Our target was the bacterial SUF system NifU family Fe-S cluster assembly protein.

Target sequence: MMDLKELYRDVILDHNRHPRNFGRIESADRSAQGHNPLCGDELSLFLRMNGTRVEDIRFEARGCAISTASASLMTEAVKGKERAAIRELFEEMHRLLTRHDEVPAASLGKLAALSGVREFPARVKCASLCWHTLNAALDHDAATVSTE

Starting minibinder: SKKELELYKKVFKEAKEEFLSIKSLPKKYKKEMIKEYYNKLFPDYGDEELYEELVGDLEEDEEEVEMTPEQQDEYDIHMVAMFAYLPTLKANQ

Predicted starting complex, target first:
Amino acid sequence: MMDLKELYRDVILDHNRHPRNFGRIESADRSAQGHNPLCGDELSLFLRMNGTRVEDIRFEARGCAISTASASLMTEAVKGKERAAIRELFEEMHRLLTRHDEVPAASLGKLAALSGVREFPARVKCASLCWHTLNAALDHDAATVSTE
Amino acid sequence: SKKELELYKKVFKEAKEEFLSIKSLPKKYKKEMIKEYYNKLFPDYGDEELYEELVGDLEEDEEEVEMTPEQQDEYDIHMVAMFAYLPTLKANQ
């Protein structure tokens, strides 16, 4: 019973301490910046595209552990995926962060570790910042978004 | 049901022990975590006997302690992980 909660804690800790895909892409095909004015979270996201596929994705971040871990998990989940698959994943994340008392979809994988965020409204913005930044990067060559 | 209630009590007691074991956090915040977890598992706000059984041994503490950024991160991670997949005891709400 407690094994799942311990696993989720370890996933969040790991992705905060050792973020995947951390850094920049020099001549990125797309980029976006996001910020959360309430807590000061800042995120820069860089994409290399192959058609509609996100071939490479990297980020730099400054902010709380939840925003860093969420961005790390997001980049791991979307790397190598087509826009359509990423859109579906975004919809699943939206449900995870806004719907109470539901089991996370199996397709979310490690992202399910963030399901408890929905119980803390202020942290929902921390977890979602990277996803809104990703949508902006996919829609524009360069963009800036705010969770306000 | 009594079986469902006993299951949720066990879940709460295990979480309480885990929260109390977090050495890096001030007692005030560990008590906050425990009380928030109780309120989520047992949303029947009128059952004082259950609250006293599960939470009543926590000392009232008026420390004015500010968490460091590292402590805040640890607090947030534990809270998010422990509230993942929260079973909800059916109650009149």
């Amino acid at each position: 019973m407690m094994d799942l909660k311990e696993l989720y804690r370890d996933v969040i800790l790991d992705h905060n301490r050792h973020p995947r895909n951390f850094g920049r892409i020099e001549s990125a095909d797309r980029s976006a910046q996001g910020h959360n004015p309430l807590c000061g979270d800042e995120l820069s996201l860089f994409l290399r595209m192959n058609g509609t596929r996100v071939e490479d994705i990297r980020f730099e971040a400054r902010g709380c552990a939840i925003s860093t871990a969420s961005a790390s998990l997001m980049t791991e989940a979307v790397k190598g995926k087509e826009r359509a698959a990423i859109r579906e994943l975004f919809e699943e994340m939206h449900r995870l962060l806004t719907r109470h008392d539901e089991v996370p979809a199996a397709s979310l994988g490690k992202l399910a570790a963030l399901s408890g965020v929905r119980e803390f409204p202020a942290r929902v913005k921390c977890a979602s910042l990277c996803w809104h930044t990703l949508n902006a990067a996919l829609d524009h060559d360069a963009a800036t978004v705010s969770t306000e | 049901s009594k079986k469902e209630l006993e299951l949720y009590k066990k879940v709460f007691k295990e979480a309480k022990e885990e929260f109390l074991s977090i050495k890096s956090l001030p007692k005030k915040y560990k008590k906050e975590m425990i009380k928030e977890y109780y309120n989520k598992l047992f949303p029947d706000y009128g059952d004082e006997e259950l609250y006293e059984e599960l939470v009543g041994d926590l000392e009232e503490d008026e420390e004015e302690v500010e968490m460091t950024p590292e402590q805040q991160d640890e607090y947030d991670i534990h809270m998010v992980a422990m509230f993942a997949y929260l079973p909800t005891l059916k109650a009149n709400q």

Nothing here was measured; structures and binding effects alike were predicted by computation.

## Design 1: F83Y

We began with F83Y, in the binder's fourth helix, and the prediction was improved binding. Phenylalanine had rested against target E119 and F120. Tyrosine kept both and also reached target G116, while binder D76 picked up target F120. The hydroxyl probably extended the ring's reach without sacrificing its aromatic packing. This became the current lead.

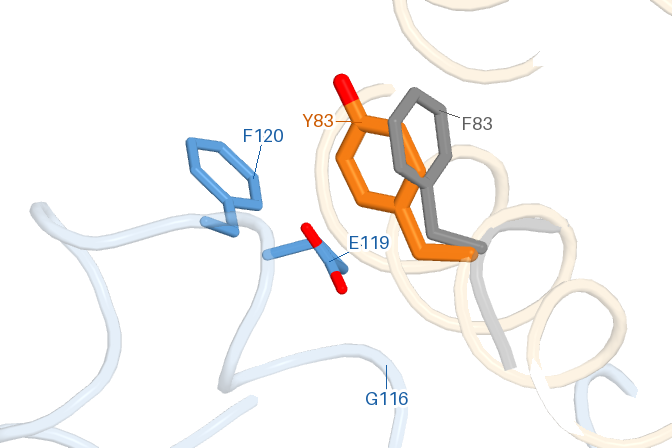
F83Y, with the old side chain in gray, the new one in orange, and target G116, E119 and F120 in blue. Here and below, any dashes link polar atoms that lie close in one sampled model; the text goes by what most predictions agree on, which may be fewer bonds.

## Design 2: A84F

With A84F, the binder was predicted to hold the target far less firmly. Alanine had touched target Y8, and phenylalanine added L4 and S115. But look at the neighbors: binder A81 lost target Y8, and binder T88 lost target L4. The ring may have been too bulky to let the helix settle, so alanine stayed.

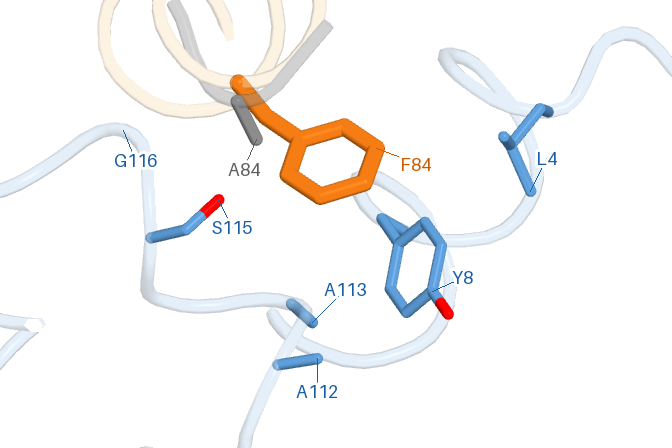
A84F among target L4, Y8, A112, A113, S115 and G116.

## Design 3: D73E

In the D73E variant, the modelled interaction was greatly weakened. Earlier in the same helix, aspartate had hydrogen-bonded to the backbone of target A65. Glutamate still touched A65 but bonded to target N16 instead. The charge was identical, so the likely problem was length: an extra methylene can carry a carboxylate past its partner.

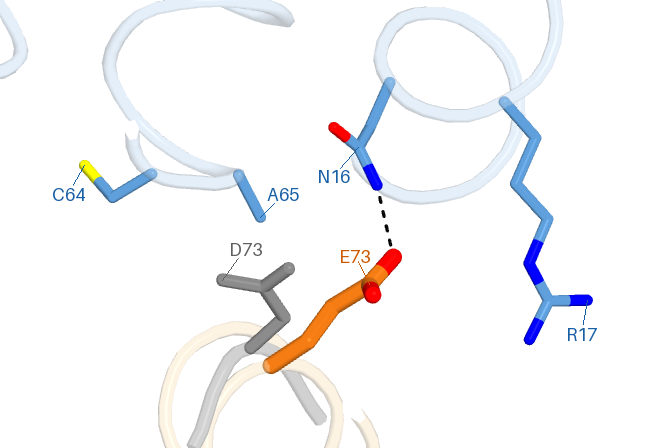
D73E with target N16, R17, C64 and A65.

## Design 4: M79R

Next came M79R, also in the binder's fourth helix, and it weakened predicted binding. Both side chains lay against target F120, but with arginine present, binder D76 lost its packing against target I66 and F120. An uncharged, flexible methionine seemed the better companion for that aromatic ring, and we kept it.

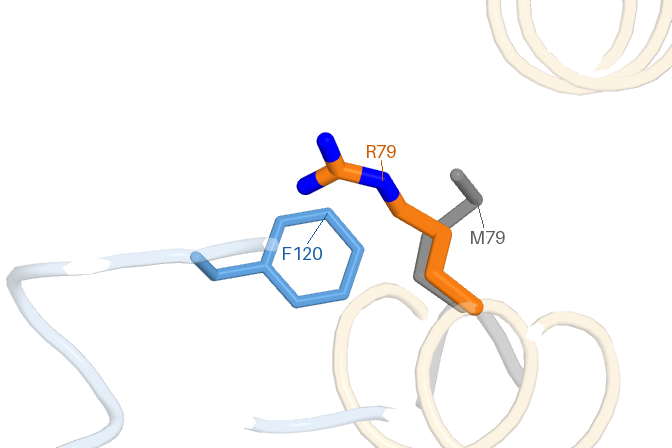
M79R beside target F120.

## Design 5: A81E

A81E was a computed loss for binding. Alanine had nestled against target Y8 and R9. Glutamate traded those contacts for a hydrogen bond to the backbone of target D10, which put it near that residue's own negative charge. Binder D73 gained a salt bridge to target R123, but repulsion and lost packing apparently mattered more.

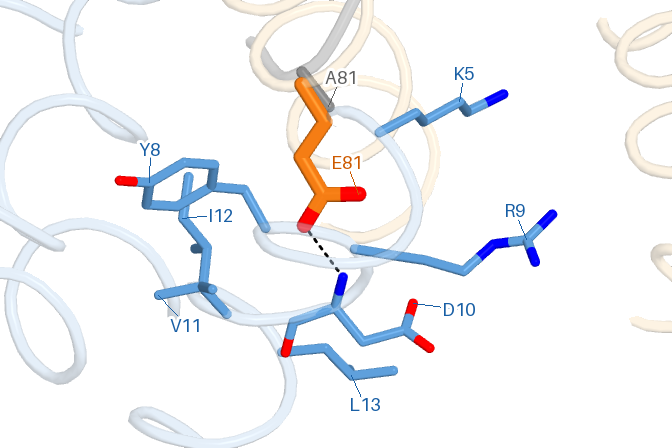
A81E with target K5 and the stretch from Y8 to L13.

## Design 6: V80K

When V80K was introduced, the predicted complex was far weaker. Valine had sat at the center of the binding helix, surrounded by target I12, I66, L114, G116 and V117. The variant could not be placed reliably on the target, so its contacts were unknown. The natural inference was that this greasy patch could not accommodate a long, charged side chain.

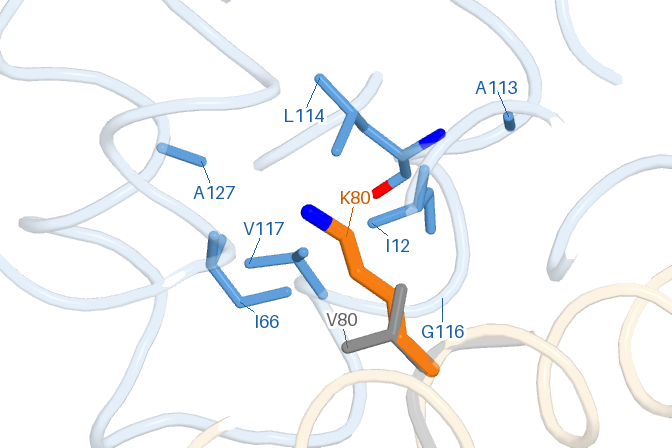
V80K laid onto the earlier design's pose, with target I12, I66, L114, G116 and V117.

## Design 7: P87L

For P87L, made in a lead still carrying only F83Y, the calculation gave improved binding. Proline, late in the fourth helix, had only grazed target E102, V103 and R118. Leucine settled against target S115 and R118, and binder T88 gained a hydrogen bond to target Y8. Elsewhere, binder E14 gained a salt bridge to target K5, while binder K90 lost one to target D101.

Why might leucine have helped? It offered more nonpolar surface and restored the backbone NH that proline lacks, which could have steadied the helix. The current lead now carried F83Y/P87L.

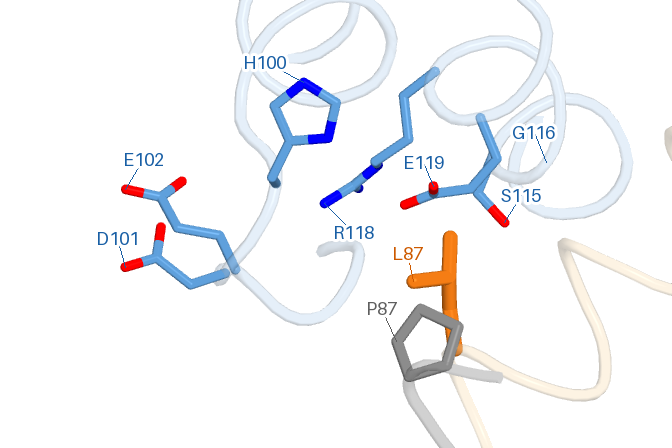
P87L with target residues including E102, S115 and R118.

## Design 8: I77A

With I77A, the binder was expected to hold the target less firmly. One helical turn before binder V80, isoleucine had touched target I12, L13 and A65. Alanine kept the first two but lost A65, and the hydrogen bond from binder T88 to target Y8 also disappeared. A lone methyl group probably covered too little of this hydrophobic surface.

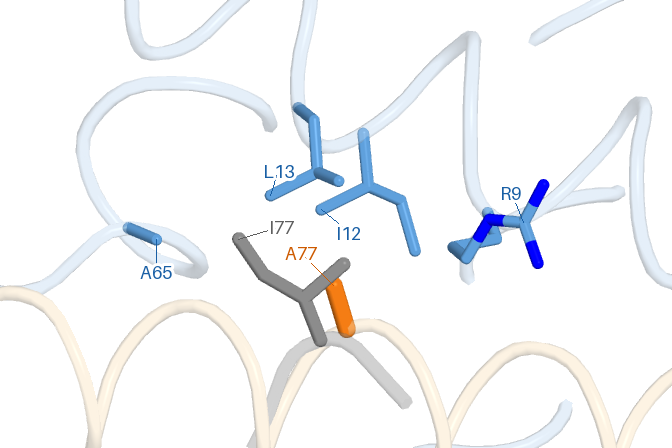
I77A with target R9, I12, L13 and A65.

## Design 9: A81I

In the A81I variant, the computed interaction was weakened. Isoleucine retained alanine's contacts with target Y8 and R9 and added I12 and L13. Among other shifts, however, binder D76 came away from target I66 and F120, just as it had with A81E. Both larger residues, charged and nonpolar, had now fared worse, suggesting that this position had little room to spare.

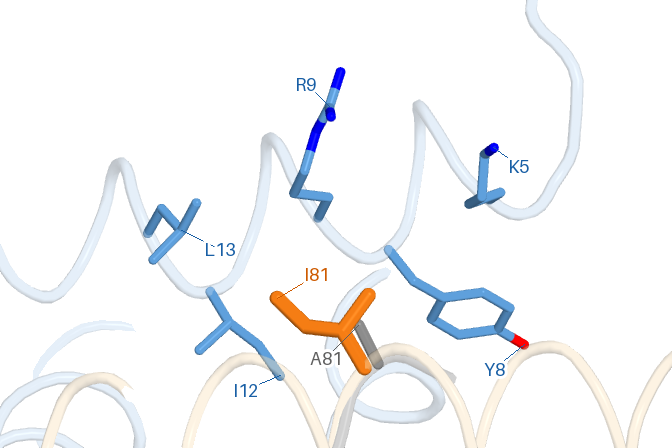
A81I with target K5, Y8, R9, I12 and L13.

## Design 10: Y83R

Placing Y83R in the binder weakened its modelled binding. Arginine kept tyrosine's contacts with target G116 and E119, and even formed a salt bridge with E119. But it lost target F120, as did binder D76. The new charge pair apparently did not repay the loss of packing against that ring.

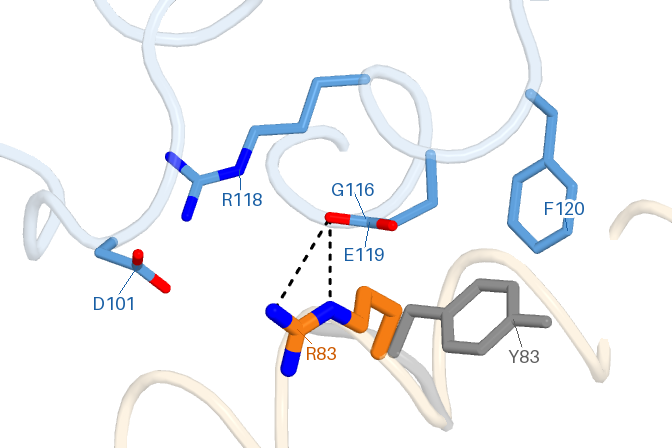
Y83R with target D101, G116, R118, E119 and F120.

## Design 11: V80K

V80K, this time on the F83Y/P87L lead, was again a large loss for predicted binding. Here valine had contacted target I12, I66, L114, G116, V117 and F120, and once more the lysine variant had no trustworthy placement. Leucine at binder position 87 did not offset what was presumably the cost of burying a charge.

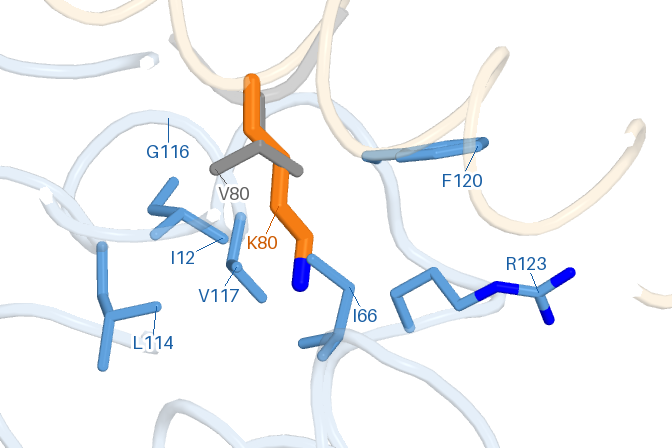
V80K overlaid on the earlier design's pose, with target I12, I66, L114, G116, V117, F120 and R123.

## Design 12: E49D

When E49D was introduced in the binder's third helix, the modelled complex was about as tight as before. Neither acid made a lasting contact with the target, which probably explained why length mattered so little here. Binder I77 regained target R9 without evident benefit, and the current lead stood.

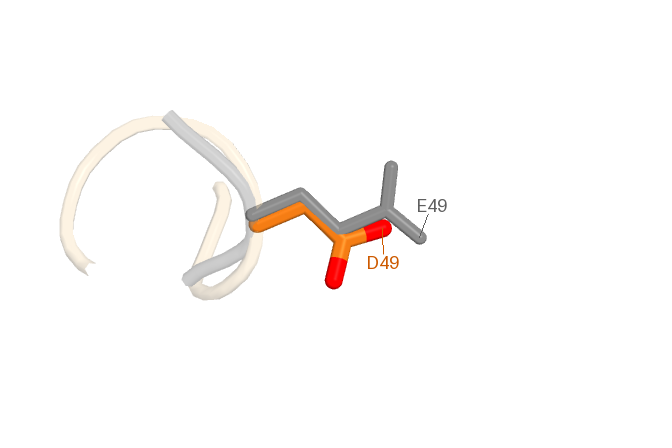
E49D, with no target residue near enough to draw.

## Design 13: Y83N

The prediction for Y83N was impaired binding. Like tyrosine, asparagine touched target G116, E119 and F120, and it added a hydrogen bond to the G116 backbone. Meanwhile, binder V80 lost target L114, and binder D76 lost target F120. Taken with Y83R, this suggested that a broad aromatic face was worth more here than an added polar interaction.

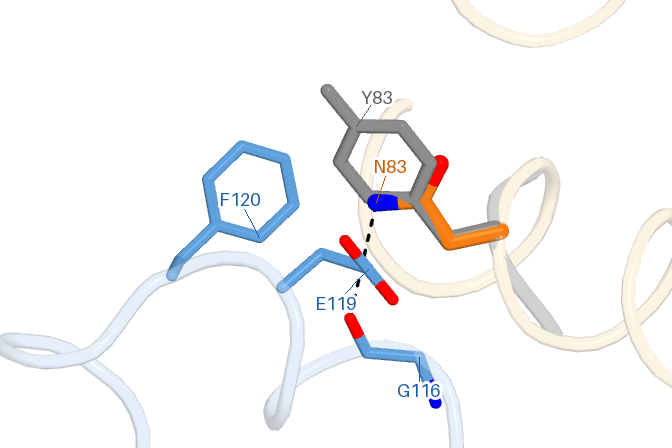
Y83N with target G116, E119 and F120.

## Design 14: K31R

With K31R, in its second helix, the binder was predicted to hold the target about as firmly. The mutation preserved the positive charge, and neither residue engaged the target consistently. Binder M79 recovered its contact with target F120, but the mutation was not carried forward.

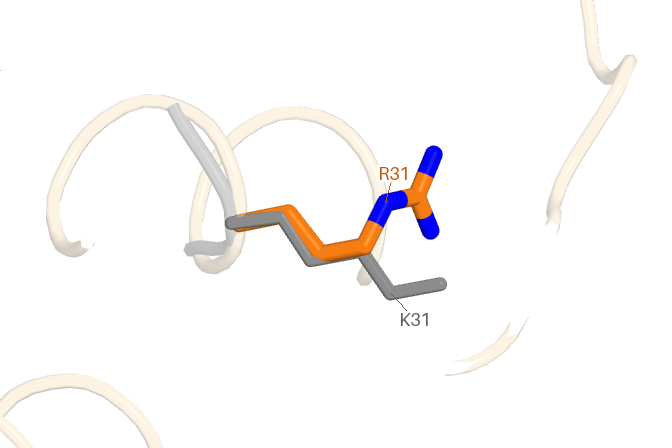
K31R, with no target residue within drawing range.

## Design 15: H78E

In the H78E variant, back on the fourth helix, the computed interaction was strengthened. Histidine had simply leaned against target R9, whereas glutamate formed salt bridges with both K5 and R9 of the target. Binder E18 also replaced binder E14 as a partner for K5, although it came near the like-charged target E6. Matching an acid to this basic patch was the likely benefit, and H78E joined the current lead.

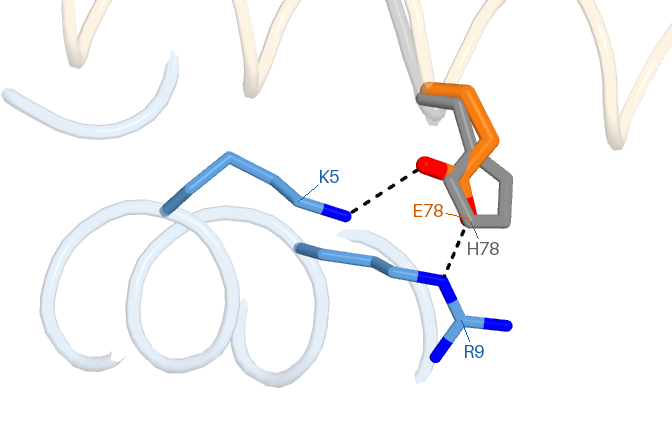
H78E with target K5 and R9.

## Design 16: E60D

E60D, in a loop of the binder, left predicted binding essentially as it was. Neither glutamate nor aspartate kept up any contact with the target, and no contacts changed elsewhere. The current lead retained its glutamate.

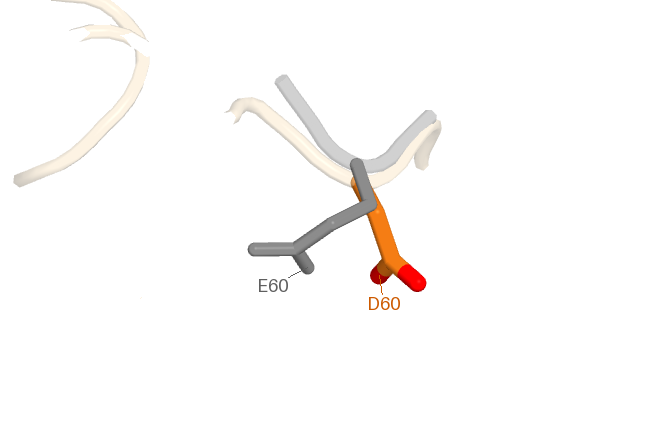
E60D, with no target residue close enough to show.

## The final design and its lessons

The best design overall carried F83Y/P87L/H78E. Its interface was modelled with confidence, and its predicted binding was far better than at the start.

Final sequence: SKKELELYKKVFKEAKEEFLSIKSLPKKYKKEMIKEYYNKLFPDYGDEELYEELVGDLEEDEEEVEMTPEQQDEYDIEMVAMYAYLLTLKANQ

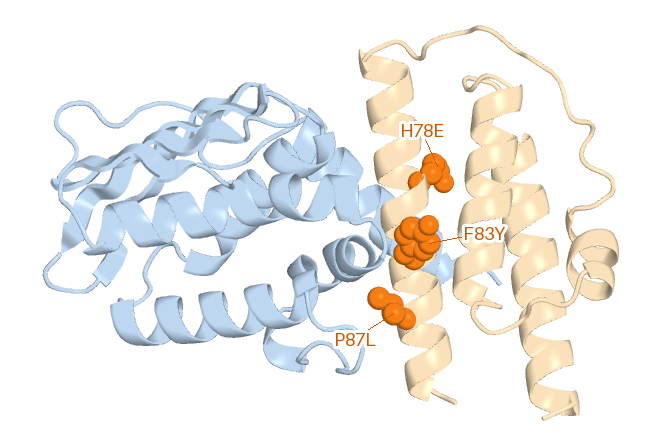
The final complex, with the target in pale blue, the binder in pale orange, and side chains that differ from the start as orange spheres.

So what did this target want? The predictions favored an interface carried mainly by the binder's fourth helix, with a hydrophobic center. Binder V80 filled the patch around target I12, I66 and V117, while binder I77 covered target I12 and L13. Near target F120, they favored methionine over arginine at binder position 79 and an aromatic ring, preferably tyrosine, at 83. Small alanines suited binder positions 81 and 84, facing target Y8, and leucine outperformed proline at 87.

Around that center, they favored well-placed acids: a short aspartate at binder position 73 for the backbone of target A65, and glutamate at 78 for target K5 and R9. Salt bridges from binder D76 to target R123 and from binder K40 to target E119 appeared at both start and finish, although neither position was mutated.

The things to avoid, by these predictions, were a charge at binder position 80, extra bulk at 81 or 84, a longer acid at 73, a smaller residue at 77, and giving up the ring at 83. Conservative swaps away from the interface made little difference.